Biochemist: The target is a helix-turn-helix transcriptional regulator from Actinomycetes: MSTTVEPLTVTARRWAHGWELIISEDDATQVRSLAHARQQVRDYLDTIDPDTDHSEVEIRLIPEEGADQIEQARRARQEAEAAEAQAAQAIREVVADLRHRRGYSITDTAALLGLSRGRISQLEQARSRAA

The starting binder is a nanobody, numbered sequentially: QVQLVESGGGLVQAGGSLRLSCAASGSNFSIIVMGWYRQAPGKQRELVAVINNKGKTNYADSVEGRSTISSDNAKNTVYLQLSSLKPEDTAVYYCNAKIRDYDSGGEKERYWGQGTQVTVSS

Backbone model:
């Protein structure tokens, strides 16, 4: 039913003894290590807002410093993953066209695409898992 | 309207203990969560501890093991016991409550106390 739920953005502010986790103007909590930040935020939310289920809330940690660089890297990674998925689909479609519609051998298909014969076989197998 | 009244602050020697109290008063409300935040000069307000109406608590790491928050639900009052106090605990301690206001149709509202000074000397 629901598609994407907007993640809860939590600002991580470094201070002398750990990290302040700022959720909103009136809501903050703390950890010594960011490894535990998401659980600490969920525990805090469960405490201050007990009528809402927070177990599935996506928490996005944004540091006060370096946030722009981290965001830029995250976006670049997402774009690369999407491009890889598109390329994988395009290659499977080309292999299917050459092998089955045009009737080219595995050897000739591999030569045309610059791939190994084993790779062509793998791409044909992965076709049955596309859904 | 709901009013929060803090008490129990003051001057204490390092290594000592202090008990803060905060009572919520007003008409036709119920407490969802109450607790304590603190602010030292030149610093931002930070969490100390909160407790909700089901007894669940959350503590800042800075006071973990040195603080206990508790509530008396019949009196709409929360208590913060601080022990092993250090000079860096010096701050104004603010009570905060999230309440359901039945005079406003059950809307959730937040209130802050005026603050109570805690000073820890060495």
């Amino acid at each position: 039913m629901s598609t994407t739920v907007e993640p809860l953005t939590v600002t991580a502010r470094r201070w002398a003894h750990g990290w302040e986790l700022i959720i909103s103007e009136d809501d903050a909590t703390q950890v010594r290590s960011l490894a535990h930040a998401r659980q600490q935020v969920r525990d805090y939310l469960d405490t201050i807002d007990p009528d809402t289920d927070h177990s599935e809330v996506e928490i996005r940690l944004i540091p006060e410093e370096g946030a722009d660089q981290i965001e830029q890297a995250r976006r670049a990674r997402q774009e690369a993953e999407a491009a890889e998925a598109q390329a994988a689909q395009a290659i499977r479609e080309v292999v299917a066209d050459l092998r089955h519609r045009r009737g080219y051998s595995i050897t000739d298909t591999a030569a045309l695409l610059g791939l190994s014969r084993g790779r062509i076989s793998q791409l044909e197998q992965a076709r049955s898992r596309a859904a | 309207q709901v009013q929060l009244v803090e008490s129990g602050g003051g001057l204490v020697q390092a290594g000592g203990s202090l008990r803060l109290s905060c009572a919520a008063s007003g008409s036709n409300f119920s407490i969802i969560v109450m607790g304590w935040y603190r602010q030292a000069p030149g610093k931002q307000r930070e969490l100390v501890a909160v407790i909700n109406n089901k007894g669940k608590t959350n503590y800042a790491d800075s006071v973990e093991g040195r603080s206990t928050i508790s509530s008396d639900n019949a009196k709409n009052t929360v208590y913060l016991q601080l022990s092993s106090l250090k000079p860096e605990d010096t701050a104004v301690y603010y009570c905060n409550a999230k309440i359901r206001d039945y005079d406003s149709g059950g809307e959730k509202e937040r209130y802050w106390g005026q603050g109570t000074q805690v000073t820890v000397s060495s």

Structural biologist: Every structure and binding outcome here is computed, and none is measured.

Biochemist: Does binding survive V33F, V50S and R110K intact? The binder's Val33 rests on target Ile48, Val50 on Thr47, and Arg110 engages Asp26 and Asp27.

Structural biologist: No, it is predicted to weaken, and the starting design remains the reference. The candidate finds no reliable pose, so no single edit can be blamed.

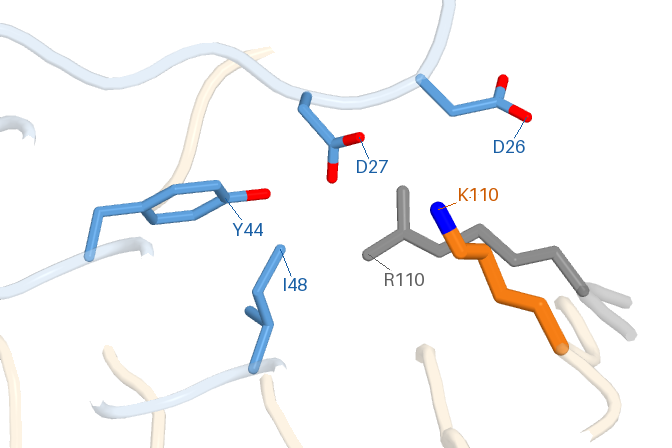
R110K near target Asp26, Asp27, Tyr44 and Ile48, with the old side chain gray, the new orange and the target blue. In every panel, a dashed line is a polar contact in that particular model; some don't hold up in repeat predictions, and the text doesn't count them.

Biochemist: R100Y replaces a CDR3 salt bridge to target Asp51. Is association less stable?

Structural biologist: No, predicted stability is about the same, so the reference stands. Tyrosine hydrogen-bonds to Asp51, and binder Lys43 gains contact with target Trp15. A positive charge seems dispensable at position 100.

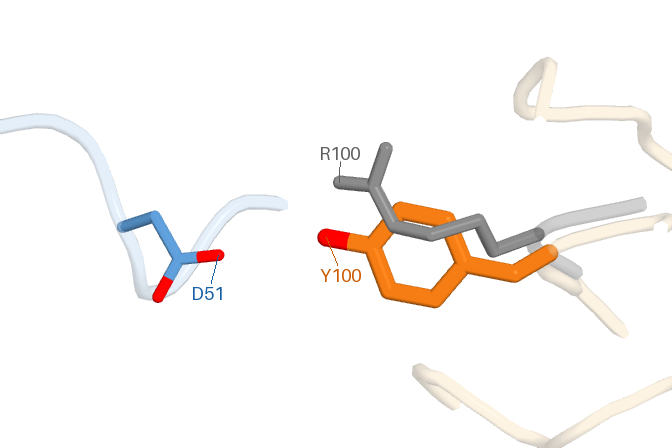
R100Y beside target Asp51.

Biochemist: What do you expect from V50N with K56Y? In CDR2, Val50 touches target Thr47, while Lys56 lies against Asp43, Asp46 and Thr47.

Structural biologist: I expect diminished binding, as the prediction gives no dependable pose. Removing a positive charge beside two aspartates may hurt, as may making position 50 polar.

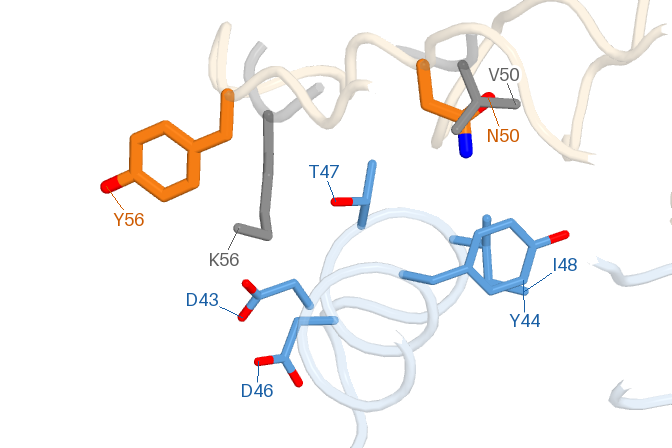
K56Y and V50N near target Asp43, Asp46 and Thr47.

Biochemist: Does binding withstand N58I and R110Y? Asn58 hydrogen-bonds to target Thr29 and Gln40 and touches Tyr44 and Thr47; Arg110 pairs with Asp27.

Structural biologist: No, modelled binding weakens and the placement is uncertain. Both edits remove polar contacts, perhaps without compensating packing.

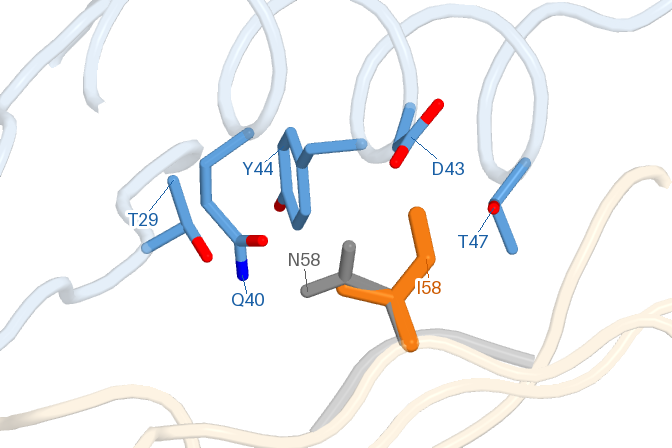
N58I, overlaid on the earlier pose, near target Thr29, Gln40, Tyr44 and Thr47.

Biochemist: Asn52 sits against target Thr47 and hydrogen-bonds to its backbone. Does N52R destabilize the association?

Structural biologist: Yes, in the prediction, and no convincing pose emerges. This edit stands alone, which suggests that a short amide fits here where a long arginine cannot, even near acidic residues.

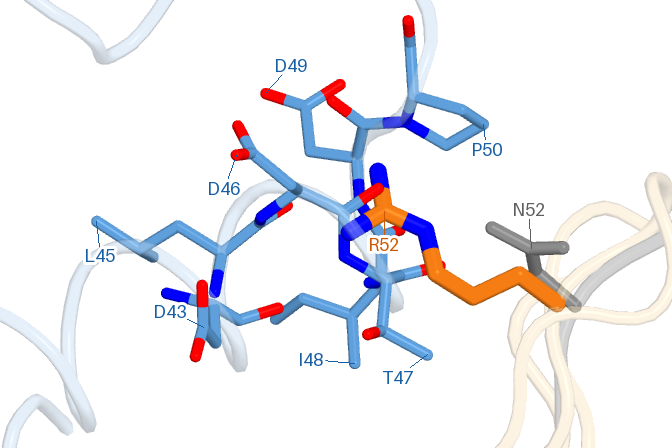
N52R, overlaid on the earlier pose, near target Asp46, Thr47 and Ile48.

Biochemist: What is the likely outcome of V33L, V50F and N58I? The original residues cover target Ile48, Thr47 and Tyr44, with Asn58 also bonding to Thr29 and Gln40.

Structural biologist: Binding is predicted to be weaker, without a trustworthy pose. Adding hydrophobic bulk is apparently not enough; shape may matter too.

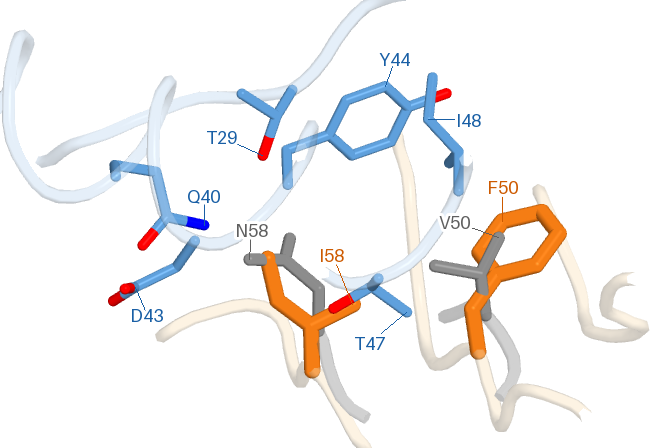
N58I and V50F near target Gln40, Tyr44 and Thr47.

Biochemist: Does binding survive I32F and R110F? Ile32, in CDR1, touches target Pro50, and Arg110 holds Asp26 and Asp27.

Structural biologist: No, it is expected to weaken, and the binding mode is unresolved. Phenylalanine cannot reproduce arginine's polar bonds, though I32F could also be responsible.

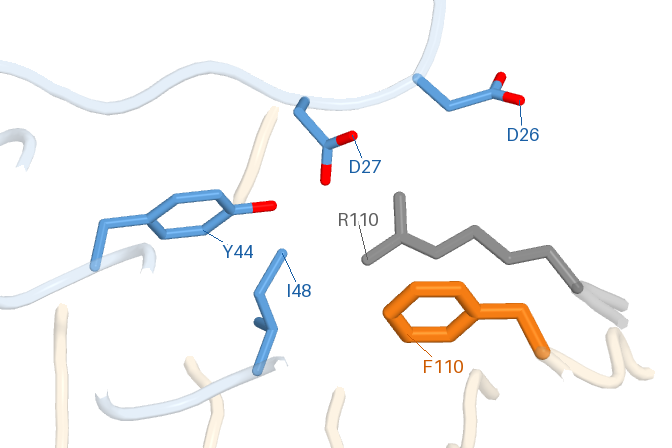
R110F near target Asp26 and Asp27.

Biochemist: Do V33L, V50I and N52D make the complex less stable? Val33 meets target Ile48, while Val50 and Asn52 meet Thr47.

Structural biologist: Yes, it is predicted to be less stable, with no settled pose. One possible cause is that aspartate cannot donate asparagine's hydrogen bond and brings negative charge to an acidic surface.

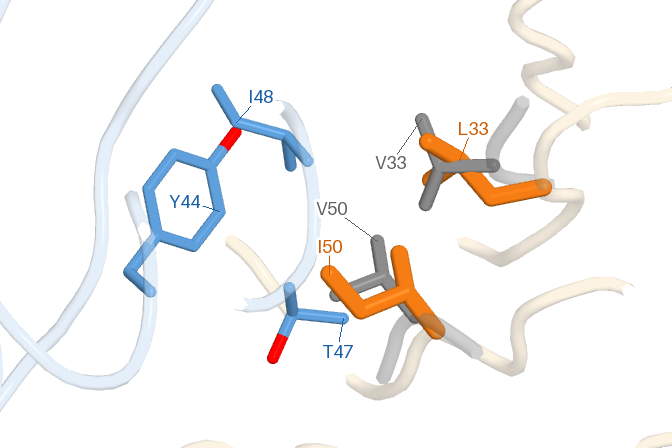
V50I and V33L near target Tyr44, Thr47 and Ile48.

Biochemist: Lys54 only grazes target Pro50. What should K54R do?

Structural biologist: Probably leave predicted binding unchanged, so it is not kept. Arginine packs against Pro50, hydrogen-bonds to its backbone and forms a salt bridge with Asp51. Such exposed contacts may barely repay the cost of displacing water.

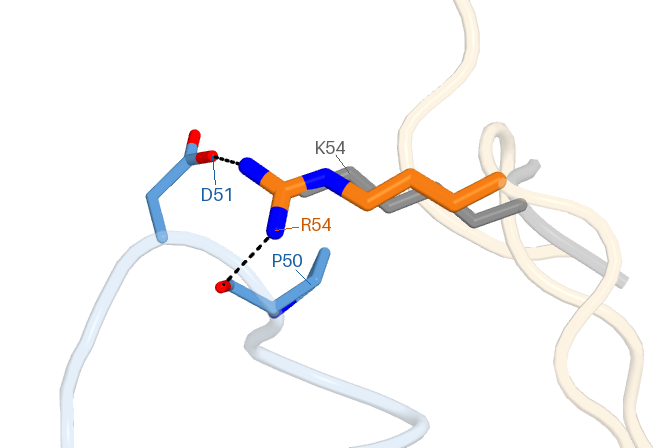
K54R beside target Pro50 and Asp51.

Biochemist: Does binding hold up under V50R and Y59T? Val50 contacts target Thr47, and Tyr59 brushes Gln40.

Structural biologist: No, computed binding weakens, and the pose is unreliable. Burying a charge against the target's helix could be costly, but Y59T is not tested separately.

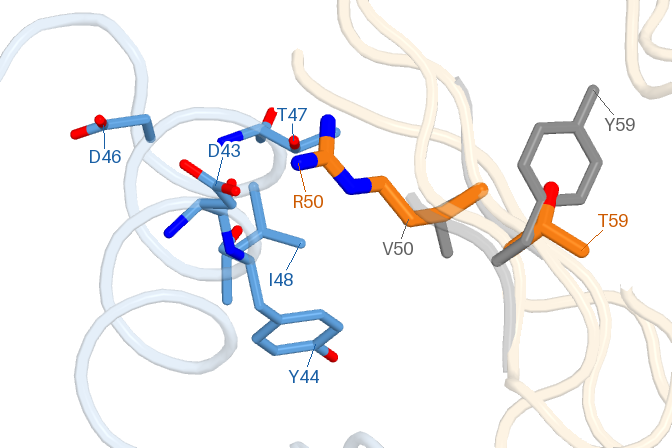
V50R and Y59T, overlaid on the earlier pose, near target Tyr44, Thr47 and Ile48.

Biochemist: Do V50M, K56Q and N58F loosen the association? All three original residues touch target Thr47; Lys56 also reaches Asp43 and Asp46, and Asn58 bonds to Thr29 and Gln40.

Structural biologist: No, predicted association becomes more stable, and this candidate is the new reference. Met50 spans target Tyr44, Thr47 and Ile48, Phe58 covers Gln40, Asp43, Tyr44 and Thr47, and Gln56 makes only glancing contact. Binder Lys54 gains a salt bridge to Asp51, while Ile32 leaves Pro50. Broader packing along the helix plausibly outweighs the lost hydrogen bonds, though the edits share the credit.

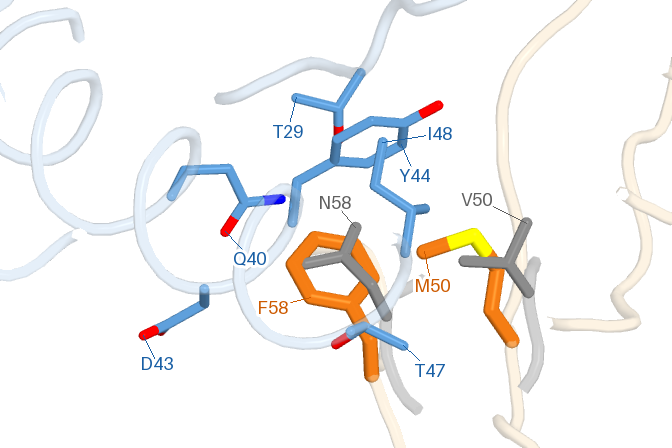
N58F and V50M near target Gln40, Asp43, Tyr44, Thr47 and Ile48.

Biochemist: What is the expected outcome of I32R and R110H? Ile32 now skims target Ile48, and Arg110 touches Asp26, pairs with Asp27 and hydrogen-bonds to Tyr44.

Structural biologist: Improved binding is expected, and both edits carry forward. Arg32 hydrogen-bonds to the Ile48 backbone, while His110 keeps only the Asp26 packing. The binder's framework adds hydrogen bonds, Asp61 to target His36 and Gln40, and Ser62 to Gln30. These may offset what position 110 gives up, so its salt bridge seems unnecessary in this setting.

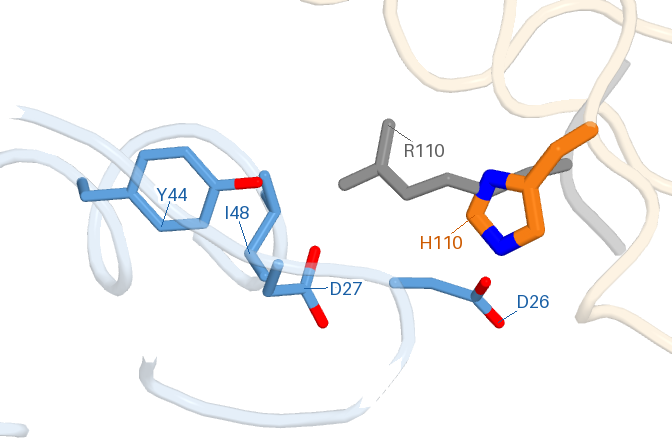
R110H near target Asp26, Asp27 and Tyr44.

Biochemist: Does binding survive K54E and F58V intact? Lys54 touches target Pro50 and pairs with Asp51, and Phe58 lies along the helix from Gln40 to Thr47.

Structural biologist: No, it is predicted to weaken greatly, and we keep the reference. Glu54 puts a negative charge beside Asp51, and Val58 falls short of Gln40. Binder Met50 also loses Thr47, and Asp61 its bonds to His36 and Gln40. Repulsion and reduced packing may both contribute.

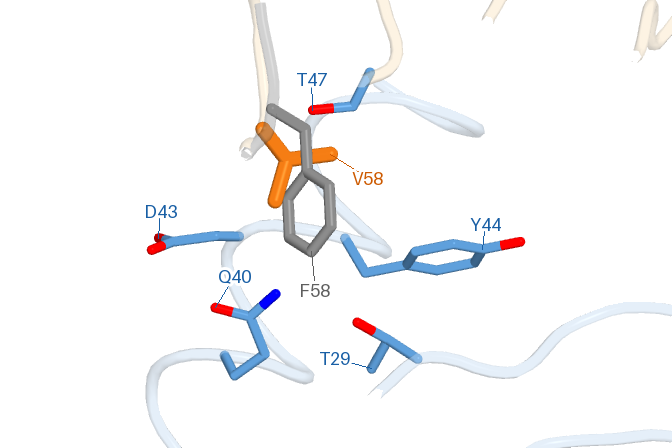
F58V near target Gln40, Asp43, Tyr44 and Thr47.

Biochemist: Is association less stable with N52D, T57S and F58M? Asn52 bonds to the backbone of target Thr47, Thr57 hardly reaches that residue, and Phe58 covers the helix.

Structural biologist: Yes, far less stable by prediction, with no credible pose. Losing a hydrogen-bond donor and a flat ring together could explain it, but I cannot separate the three edits.

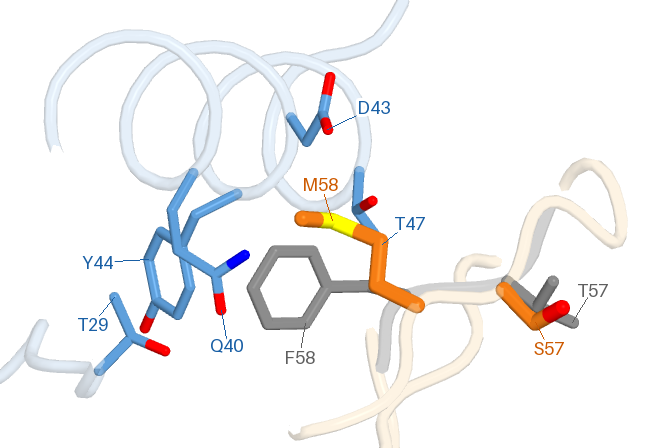
F58M and T57S, overlaid on the earlier pose, near target Gln40, Tyr44 and Thr47.

Biochemist: Ser104, in CDR3, has no consistent contact with the target. What do you expect from S104T?

Structural biologist: Modelled binding improves, making this the reference. Thr104 has no lasting contact either, so direct interactions do not explain it. Binder His110 gains a hydrogen bond to the backbone of target Asp26, and Glu109 settles against Asp26, although close to the like charge of Asp27. The branched threonine may subtly reshape the loop.

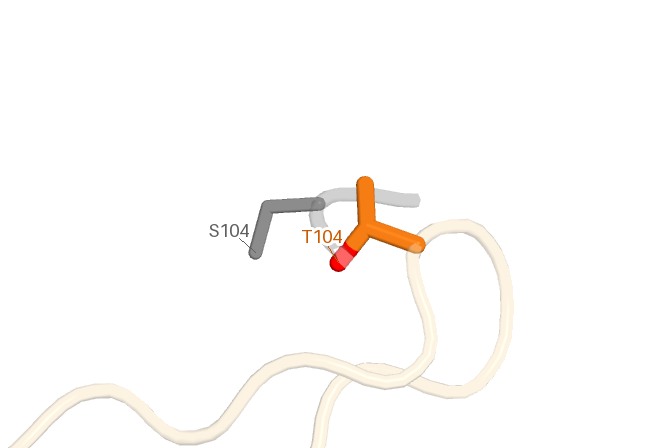
S104T, with no target residue close enough to draw.

Biochemist: Does binding survive Q56R and K98R? Gln56 lightly touches target Asp46, Thr47 and Pro50; Lys98 pairs with Asp27 and rests on Ile48.

Structural biologist: Yes, and it is predicted to improve, so both edits are kept. Arg56 forms salt bridges with Asp43 and Asp46 and hydrogen-bonds to Thr47. Arg98 retains the Asp27 bridge and bonds to Tyr44 and the Asp26 backbone, while binder Glu109 no longer crowds Asp27. Arginine's ability to engage several partners probably helps, at either site or both.

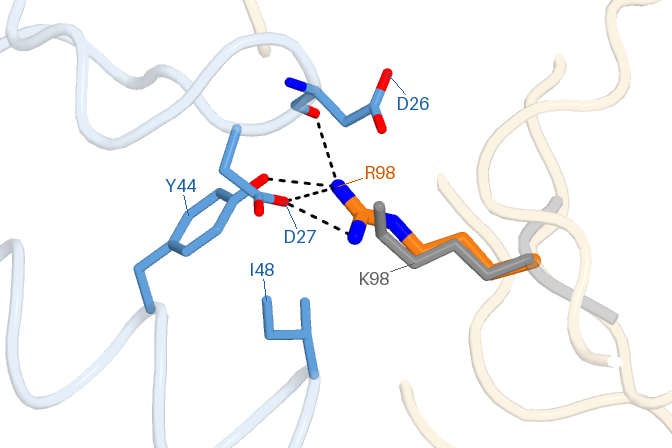
K98R near target Asp26, Asp27, Tyr44 and Ile48.

Biochemist: Which design is best overall?

Structural biologist: That one, carrying I32R, V50M, K56R, N58F, K98R, S104T and R110H. Its predicted binding is far better than the start's, with a confidently modelled interface. Its sequence is: QVQLVESGGGLVQAGGSLRLSCAASGSNFSIRVMGWYRQAPGKQRELVAMINNKGRTFYADSVEGRSTISSDNAKNTVYLQLSSLKPEDTAVYYCNARIRDYDTGGEKEHYWGQGTQVTVSS

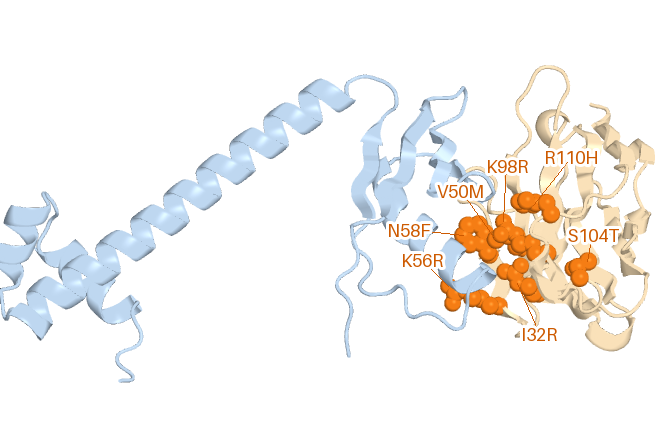
The final complex, target pale blue and binder pale orange, with side chains that differ from the start as orange spheres.

Biochemist: What does this target want from a binder?

Structural biologist: The predictions favor hydrophobic cover over the target's helix around Tyr44, Thr47 and Ile48, supplied by flexible Met50 and aromatic Phe58, with Val33 and Leu47 alongside. Binder Asn52 and Arg32 hydrogen-bond to the backbone of Thr47 and Ile48. Around that core, positive side chains meet the target's acids: Arg56 at Asp43 and Asp46, Arg98 at Asp27, and Lys54 at Asp51. Framework Asp61 and Ser62 hold the target from Gln30 to Arg32, His110 sits on Asp26, and threonine at 104 seems to help indirectly.

The predictions argue against arginine at 52 and, less certainly because those edits come in groups, against acids at 52 or 54, polar or charged residues at 50, and aliphatic replacements for the ring at 58. Extra contacts at the rim, as with Arg54, need not improve predicted binding.